Reshaping a nanobody against a replication factor A related protein

A phenylalanine stands out from the binding site on this target, a replication factor A related protein from Methanobacteriaceae, and the starting nanobody surrounds it with both framework and CDR side chains.

Target sequence: MKPEHRMDTISKLEEGAETPVTGRVMKISSPRTFTTRKGREGKLANVIIADDTGELRAVFWTENIKLLKKFREGDVIRIKDVNIRGGFGGRKEAHLMPRSTVEVLDPLEHHHHHH

Starting nanobody: QVQLQESGGGLVQPGGSLRLSCAASGRTIRTDDASWFRQAPGKEREFVAVAYALSDFTFYADSVQGRFTVSRDDAKNTVYLQMNSLKPEDTAVYYCAIKDRLPYSPSSPYWGQGTQVTVSS

That phenylalanine is target Phe88; numbering runs sequentially along each chain, not by an antibody scheme. All structures and binding changes here are predicted, not measured. Each candidate makes replacements in the parent sequence, the best nanobody so far, and is compared with it.

The first candidate carries p.Phe59Tyr in CDR2, where phenylalanine rests against target Arg91. Predicted binding is weaker. Tyrosine keeps that contact, so the cost of its hydroxyl has no evident explanation.

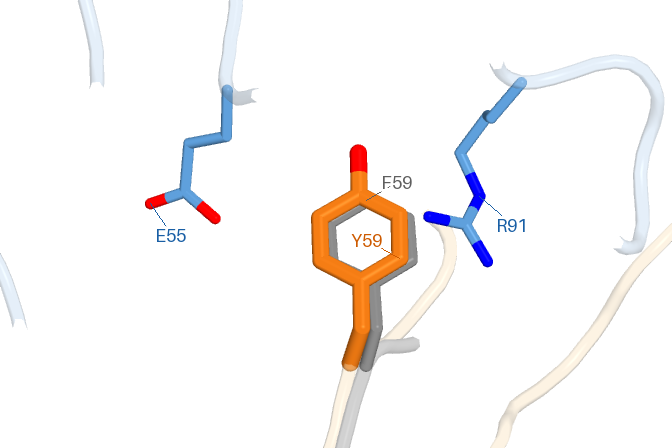
The p.Phe59Tyr replacement, with the old side chain gray, the new one orange, and target Glu55 and Arg91 blue. Here and below, any dashes link polar atoms that lie close in one sampled model; only those that persist from model to model count as bonds in the text.

Also in CDR2, p.Ser55Lys replaces a serine that only grazes target Ser29, Arg32 and Asn46. The candidate comes out far behind in the prediction. No reliable bound arrangement emerges; a long, positive side chain may lack room here.

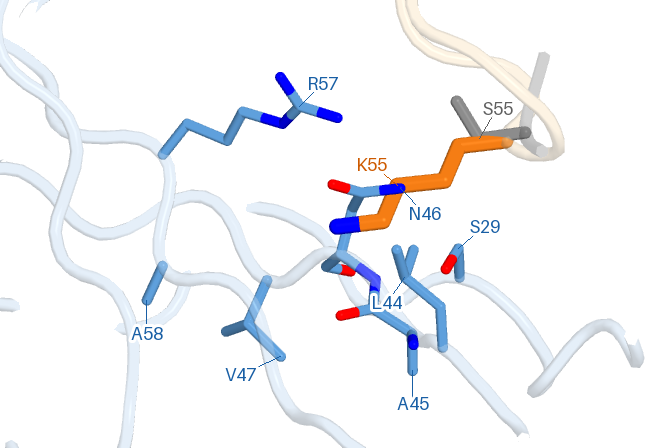
The p.Ser55Lys variant laid onto the parent's pose, with target Ser29, Leu44, Asn46 and Arg57.

The next candidate combines p.Asp33Tyr in CDR1 with p.Leu54Pro in CDR2. The aspartate forms a salt bridge with target Arg57, touches Phe88 and lies near Glu93, while the leucine contacts target Arg32, Phe34 and Leu44. Predicted affinity is much lower. The complex cannot be modelled with confidence, and either losing the charge pair or constraining the loop with proline could be responsible.

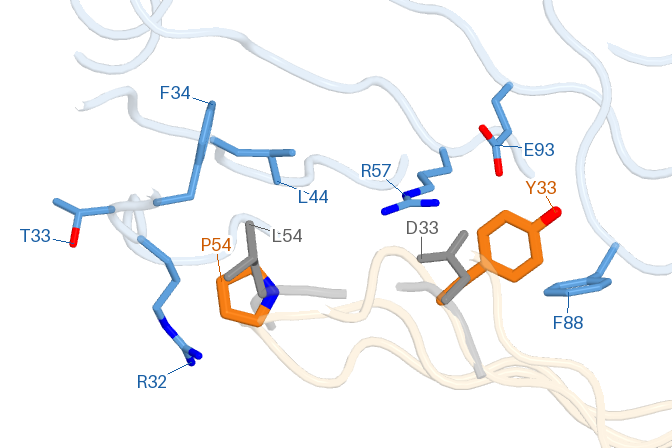
The p.Asp33Tyr and p.Leu54Pro variant laid onto the parent's pose, with target Arg32, Phe34, Leu44, Arg57 and Phe88.

Another pair is p.Phe57Ile in CDR2 and p.Leu102Val in CDR3. The phenylalanine lies across target Lys27, Ile28, Ser29, Asn46 and Ile48, and the leucine meets target Phe34. Together they are predicted to strengthen binding, and both enter the parent sequence. Isoleucine keeps all those partners except Ile28, while valine touches target Trp61 as well as Phe34. Binder Asp56 gains a salt bridge to target Lys27, and binder Tyr104 reaches target Arg85 and His95, although binder Pro103 leaves Trp61. The smaller branched side chains may let the loops settle better, but neither can be credited alone.

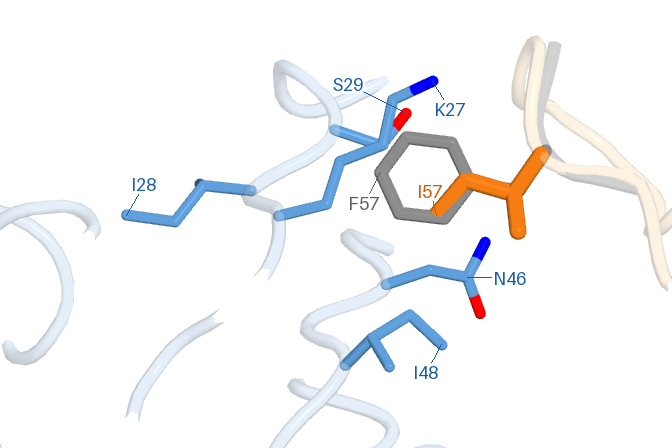
The p.Phe57Ile replacement with target Lys27, Ile28, Ser29, Asn46 and Ile48.

With p.Leu54Tyr, an aromatic ring replaces the leucine lying against target Arg32, Phe34 and Leu44. Predicted binding is far weaker. Tyrosine keeps these neighbours and some CDR3 contacts appear, but binder Arg30 loses its hydrogen bond to the target Thr33 backbone, and binder Ile57 and Val102 leave target Ser29 and Phe34, respectively. The added bulk probably shifts the surrounding loops.

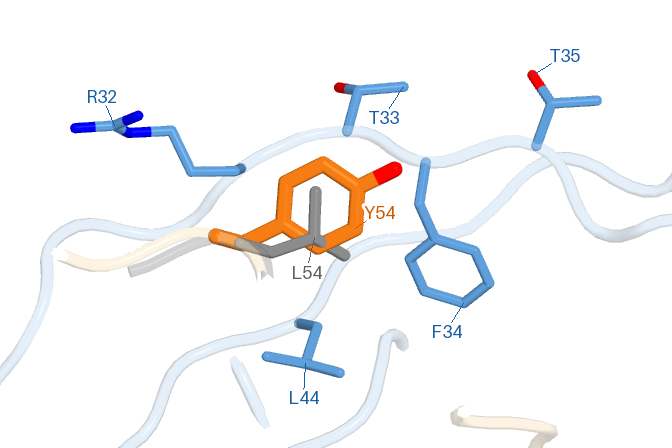
The p.Leu54Tyr replacement with target Arg32, Phe34 and Leu44.

In CDR3, p.Arg101Ile replaces an arginine that forms a salt bridge with target Glu93 while sitting near the positive target Arg57. This candidate comes out ahead in the prediction and becomes the parent sequence. Isoleucine nestles against target Leu44, Val59, Trp61 and His95. Binder Thr31 and Ser55 gain contact with target Phe34 and Asn46, respectively, and binder Lys99 hydrogen-bonds to the target Gly86 backbone. Covering a largely nonpolar patch and easing repulsion apparently outweigh the lost salt bridge.

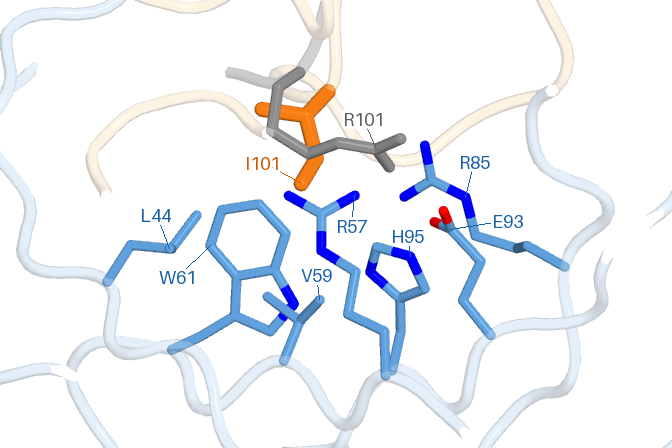
The p.Arg101Ile replacement with target Leu44, Arg57, Val59, Trp61, Glu93 and His95.

Next door, p.Asp100Asn neutralizes an aspartate paired with target Arg37. Predicted affinity is about the same, so the parent sequence stays. Asparagine finds no lasting partner, and the binder Thr28 backbone loses its hydrogen bond to Arg37. These links may be worth little because water competes for them. Binder Ile101 also loses some packing, without apparent cost.

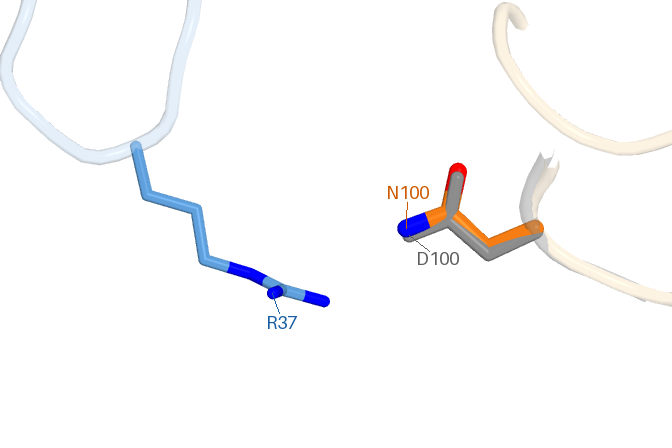
The p.Asp100Asn replacement with target Arg37.

The replacement p.Tyr52Thr shrinks a CDR2 residue that leans on target Arg57. Predicted binding is essentially unchanged, and tyrosine is retained. Threonine still reaches Arg57, and binder Phe59 picks up target Ile48, suggesting that the ring is dispensable.

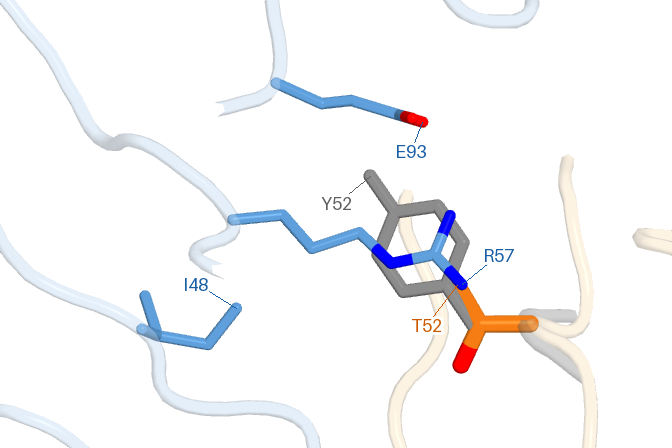
The p.Tyr52Thr replacement with target Ile48, Arg57 and Glu93.

In CDR1, p.Arg27Gln changes an arginine that touches the like-charged target Arg37. The candidate comes out level in the prediction and is not carried forward. Glutamine keeps the contact without the repulsion, which solvent or nearby binder aspartates may already have softened.

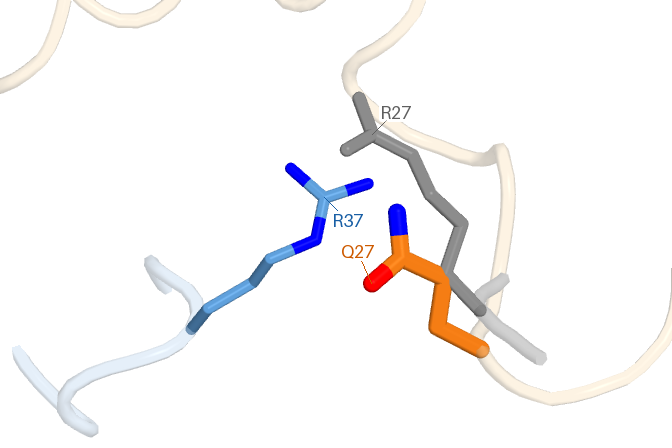
The p.Arg27Gln replacement with target Arg37.

The candidate with p.Ile101Trp enlarges the residue covering target Leu44, Val59, Trp61 and His95. It is predicted to weaken binding greatly. Tryptophan touches all but Val59, while binder Thr28 and Ser55 lose their links to target Arg37 and Asn46. The broad ring probably cannot seat as deeply as isoleucine.

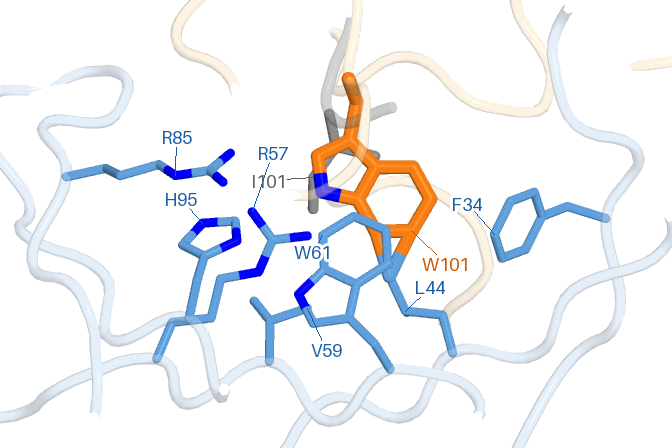
The p.Ile101Trp replacement with target Leu44, Val59, Trp61 and His95.

The replacements p.Thr31Asp in CDR1 and p.Pro109Val in CDR3 come together. Threonine touches target Phe34 and hydrogen-bonds to Arg37, and proline borders target Phe88. Predicted affinity is lower. Both aromatic contacts survive, but aspartate loses the hydrogen bond without forming a salt bridge. CDR3 gains contacts as binder Leu54 and Ser55 part from target Leu44 and Asn46, hinting at a shifted fit that cannot be assigned to either replacement.

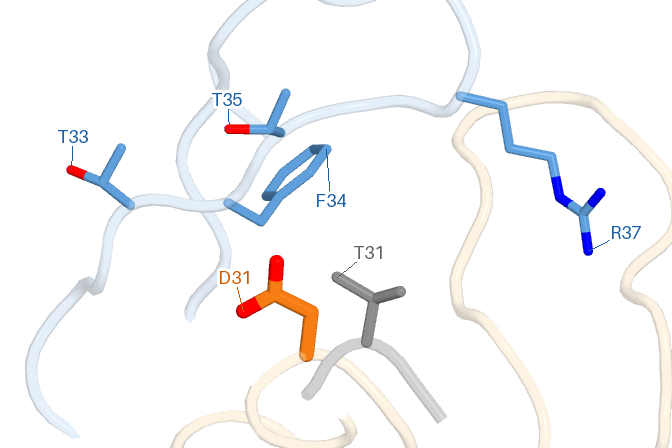
The p.Thr31Asp replacement with target Thr33, Phe34, Thr35 and Arg37.

In p.Lys99Tyr, the outgoing CDR3 lysine lies along target Phe88 and hydrogen-bonds to the Gly86 backbone. This candidate comes out behind in the prediction. Tyrosine touches Phe88 but lacks the hydrogen bond, and binder Asp33 and Phe47 lose contact with that ring. Despite new framework contacts with target Gly89 and Arg91, a slender chain with a polar tip seems to fit better.

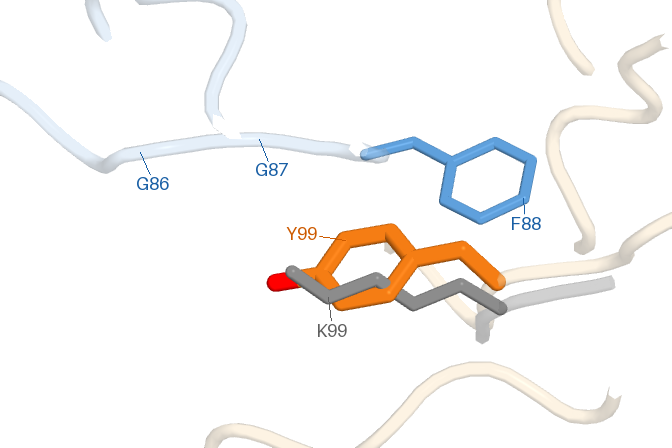
The p.Lys99Tyr replacement with target Gly86, Gly87 and Phe88.

With p.Leu54Ser, a small polar residue takes leucine's place against target Arg32, Phe34 and Leu44. Binding is predicted to weaken. Serine misses Phe34, and the hydrogen bond from binder Arg30 to target Thr33 disappears, as it does with tyrosine. Taken together, these variants suggest a site suited to a medium-sized nonpolar side chain.

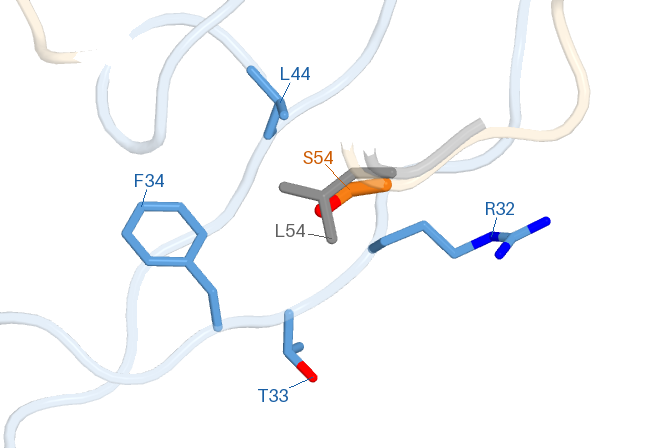
The p.Leu54Ser replacement with target Arg32, Thr33, Phe34 and Leu44.

The replacement p.Ser105Gly removes a CDR3 side chain with no consistent target partner. Predicted affinity hardly moves, and serine stays. Glycine likewise makes no stable contact, as expected for a position outside the interface.

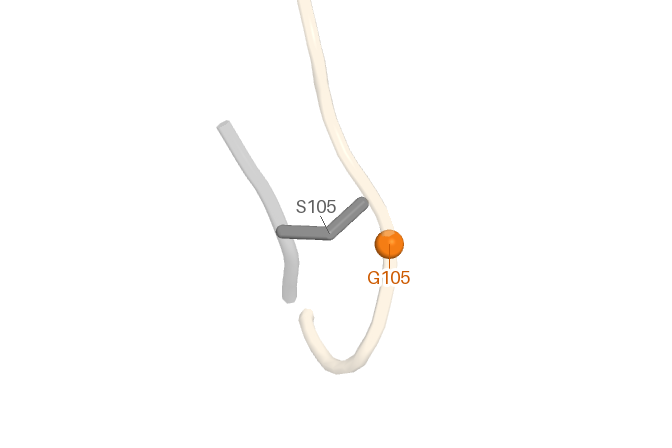
The p.Ser105Gly replacement, with no target residue near enough to draw.

Another candidate joins p.Ser55Glu and p.Ile101Leu. Serine touches target Asn46, and isoleucine covers target Leu44, Val59, Trp61 and His95. Predicted binding is much weaker. Glutamate now meets target Ser29 and forms a salt bridge with Arg32, while leucine trades Val59 and His95 for target Arg57. Crowding at binder position 55 would fit the lysine result, and poorer seating at 101 would fit the tryptophan result, but the effects cannot be separated.

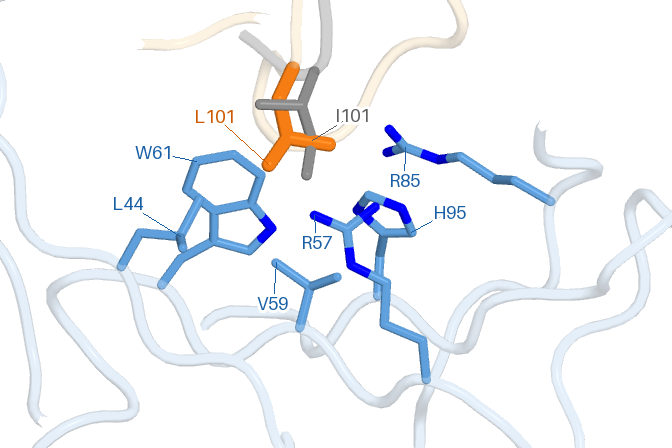
The p.Ile101Leu replacement with target Leu44, Arg57, Val59, Trp61 and His95.

Back in CDR2, p.Tyr52Phe removes the hydroxyl from the ring beside target Arg57. The prediction is about even, leaving the parent sequence in place. Phenylalanine preserves the contact, as threonine does, so this position appears tolerant.

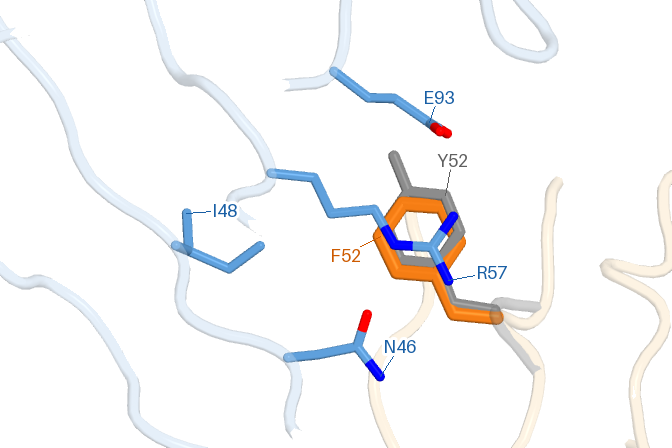
The p.Tyr52Phe replacement with target Asn46, Ile48, Arg57 and Glu93.

At the base of CDR3, p.Ala97Val enlarges an alanine touching target Phe88. Predicted binding is similar, and alanine is kept. Valine contacts the ring while binder Pro109 loses it, so the extra bulk may simply exchange one contact for another.

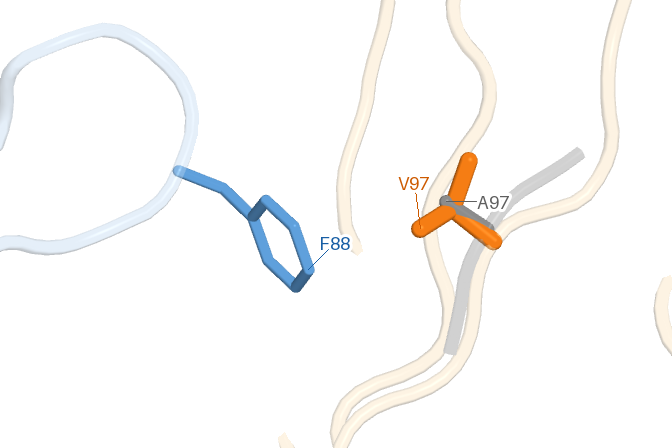
The p.Ala97Val replacement with target Phe88.

The best design overall carries p.Phe57Ile, p.Arg101Ile and p.Leu102Val. Its interface is modelled with confidence, and its predicted binding is far stronger than the starting nanobody's.

Final nanobody: QVQLQESGGGLVQPGGSLRLSCAASGRTIRTDDASWFRQAPGKEREFVAVAYALSDITFYADSVQGRFTVSRDDAKNTVYLQMNSLKPEDTAVYYCAIKDIVPYSPSSPYWGQGTQVTVSS

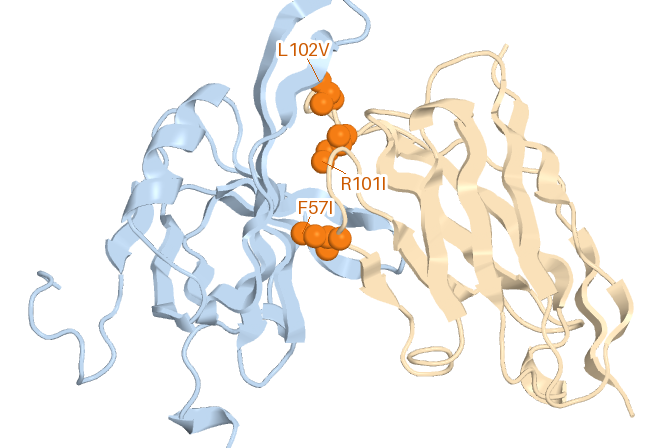
The whole final complex, with the target pale blue, the binder pale orange and side chains that differ from the start as orange spheres.

Against this target, the predictions favor compact nonpolar side chains that fit closely. Binder Ile101 covers the target patch of Leu44, Val59, Trp61 and His95, and binder Leu54 fits against target Arg32, Phe34 and Leu44. Binder Ile57 and Val102 are favored as a pair. The best model also encloses target Phe88 with binder residues including Phe37, Phe47, Asp33 and Lys99, the last two adding polar links to target Arg57 and the Gly86 backbone.

Binder positions 27, 52, 97, 100 and 105 tolerate the replacements tried, without gain. The predictions argue against large rings at 54, 99 and 101, serine at 54, tyrosine at 59, and probably long charged side chains at 55. Here they favor matching the target's shape over adding bulk or charge pairs.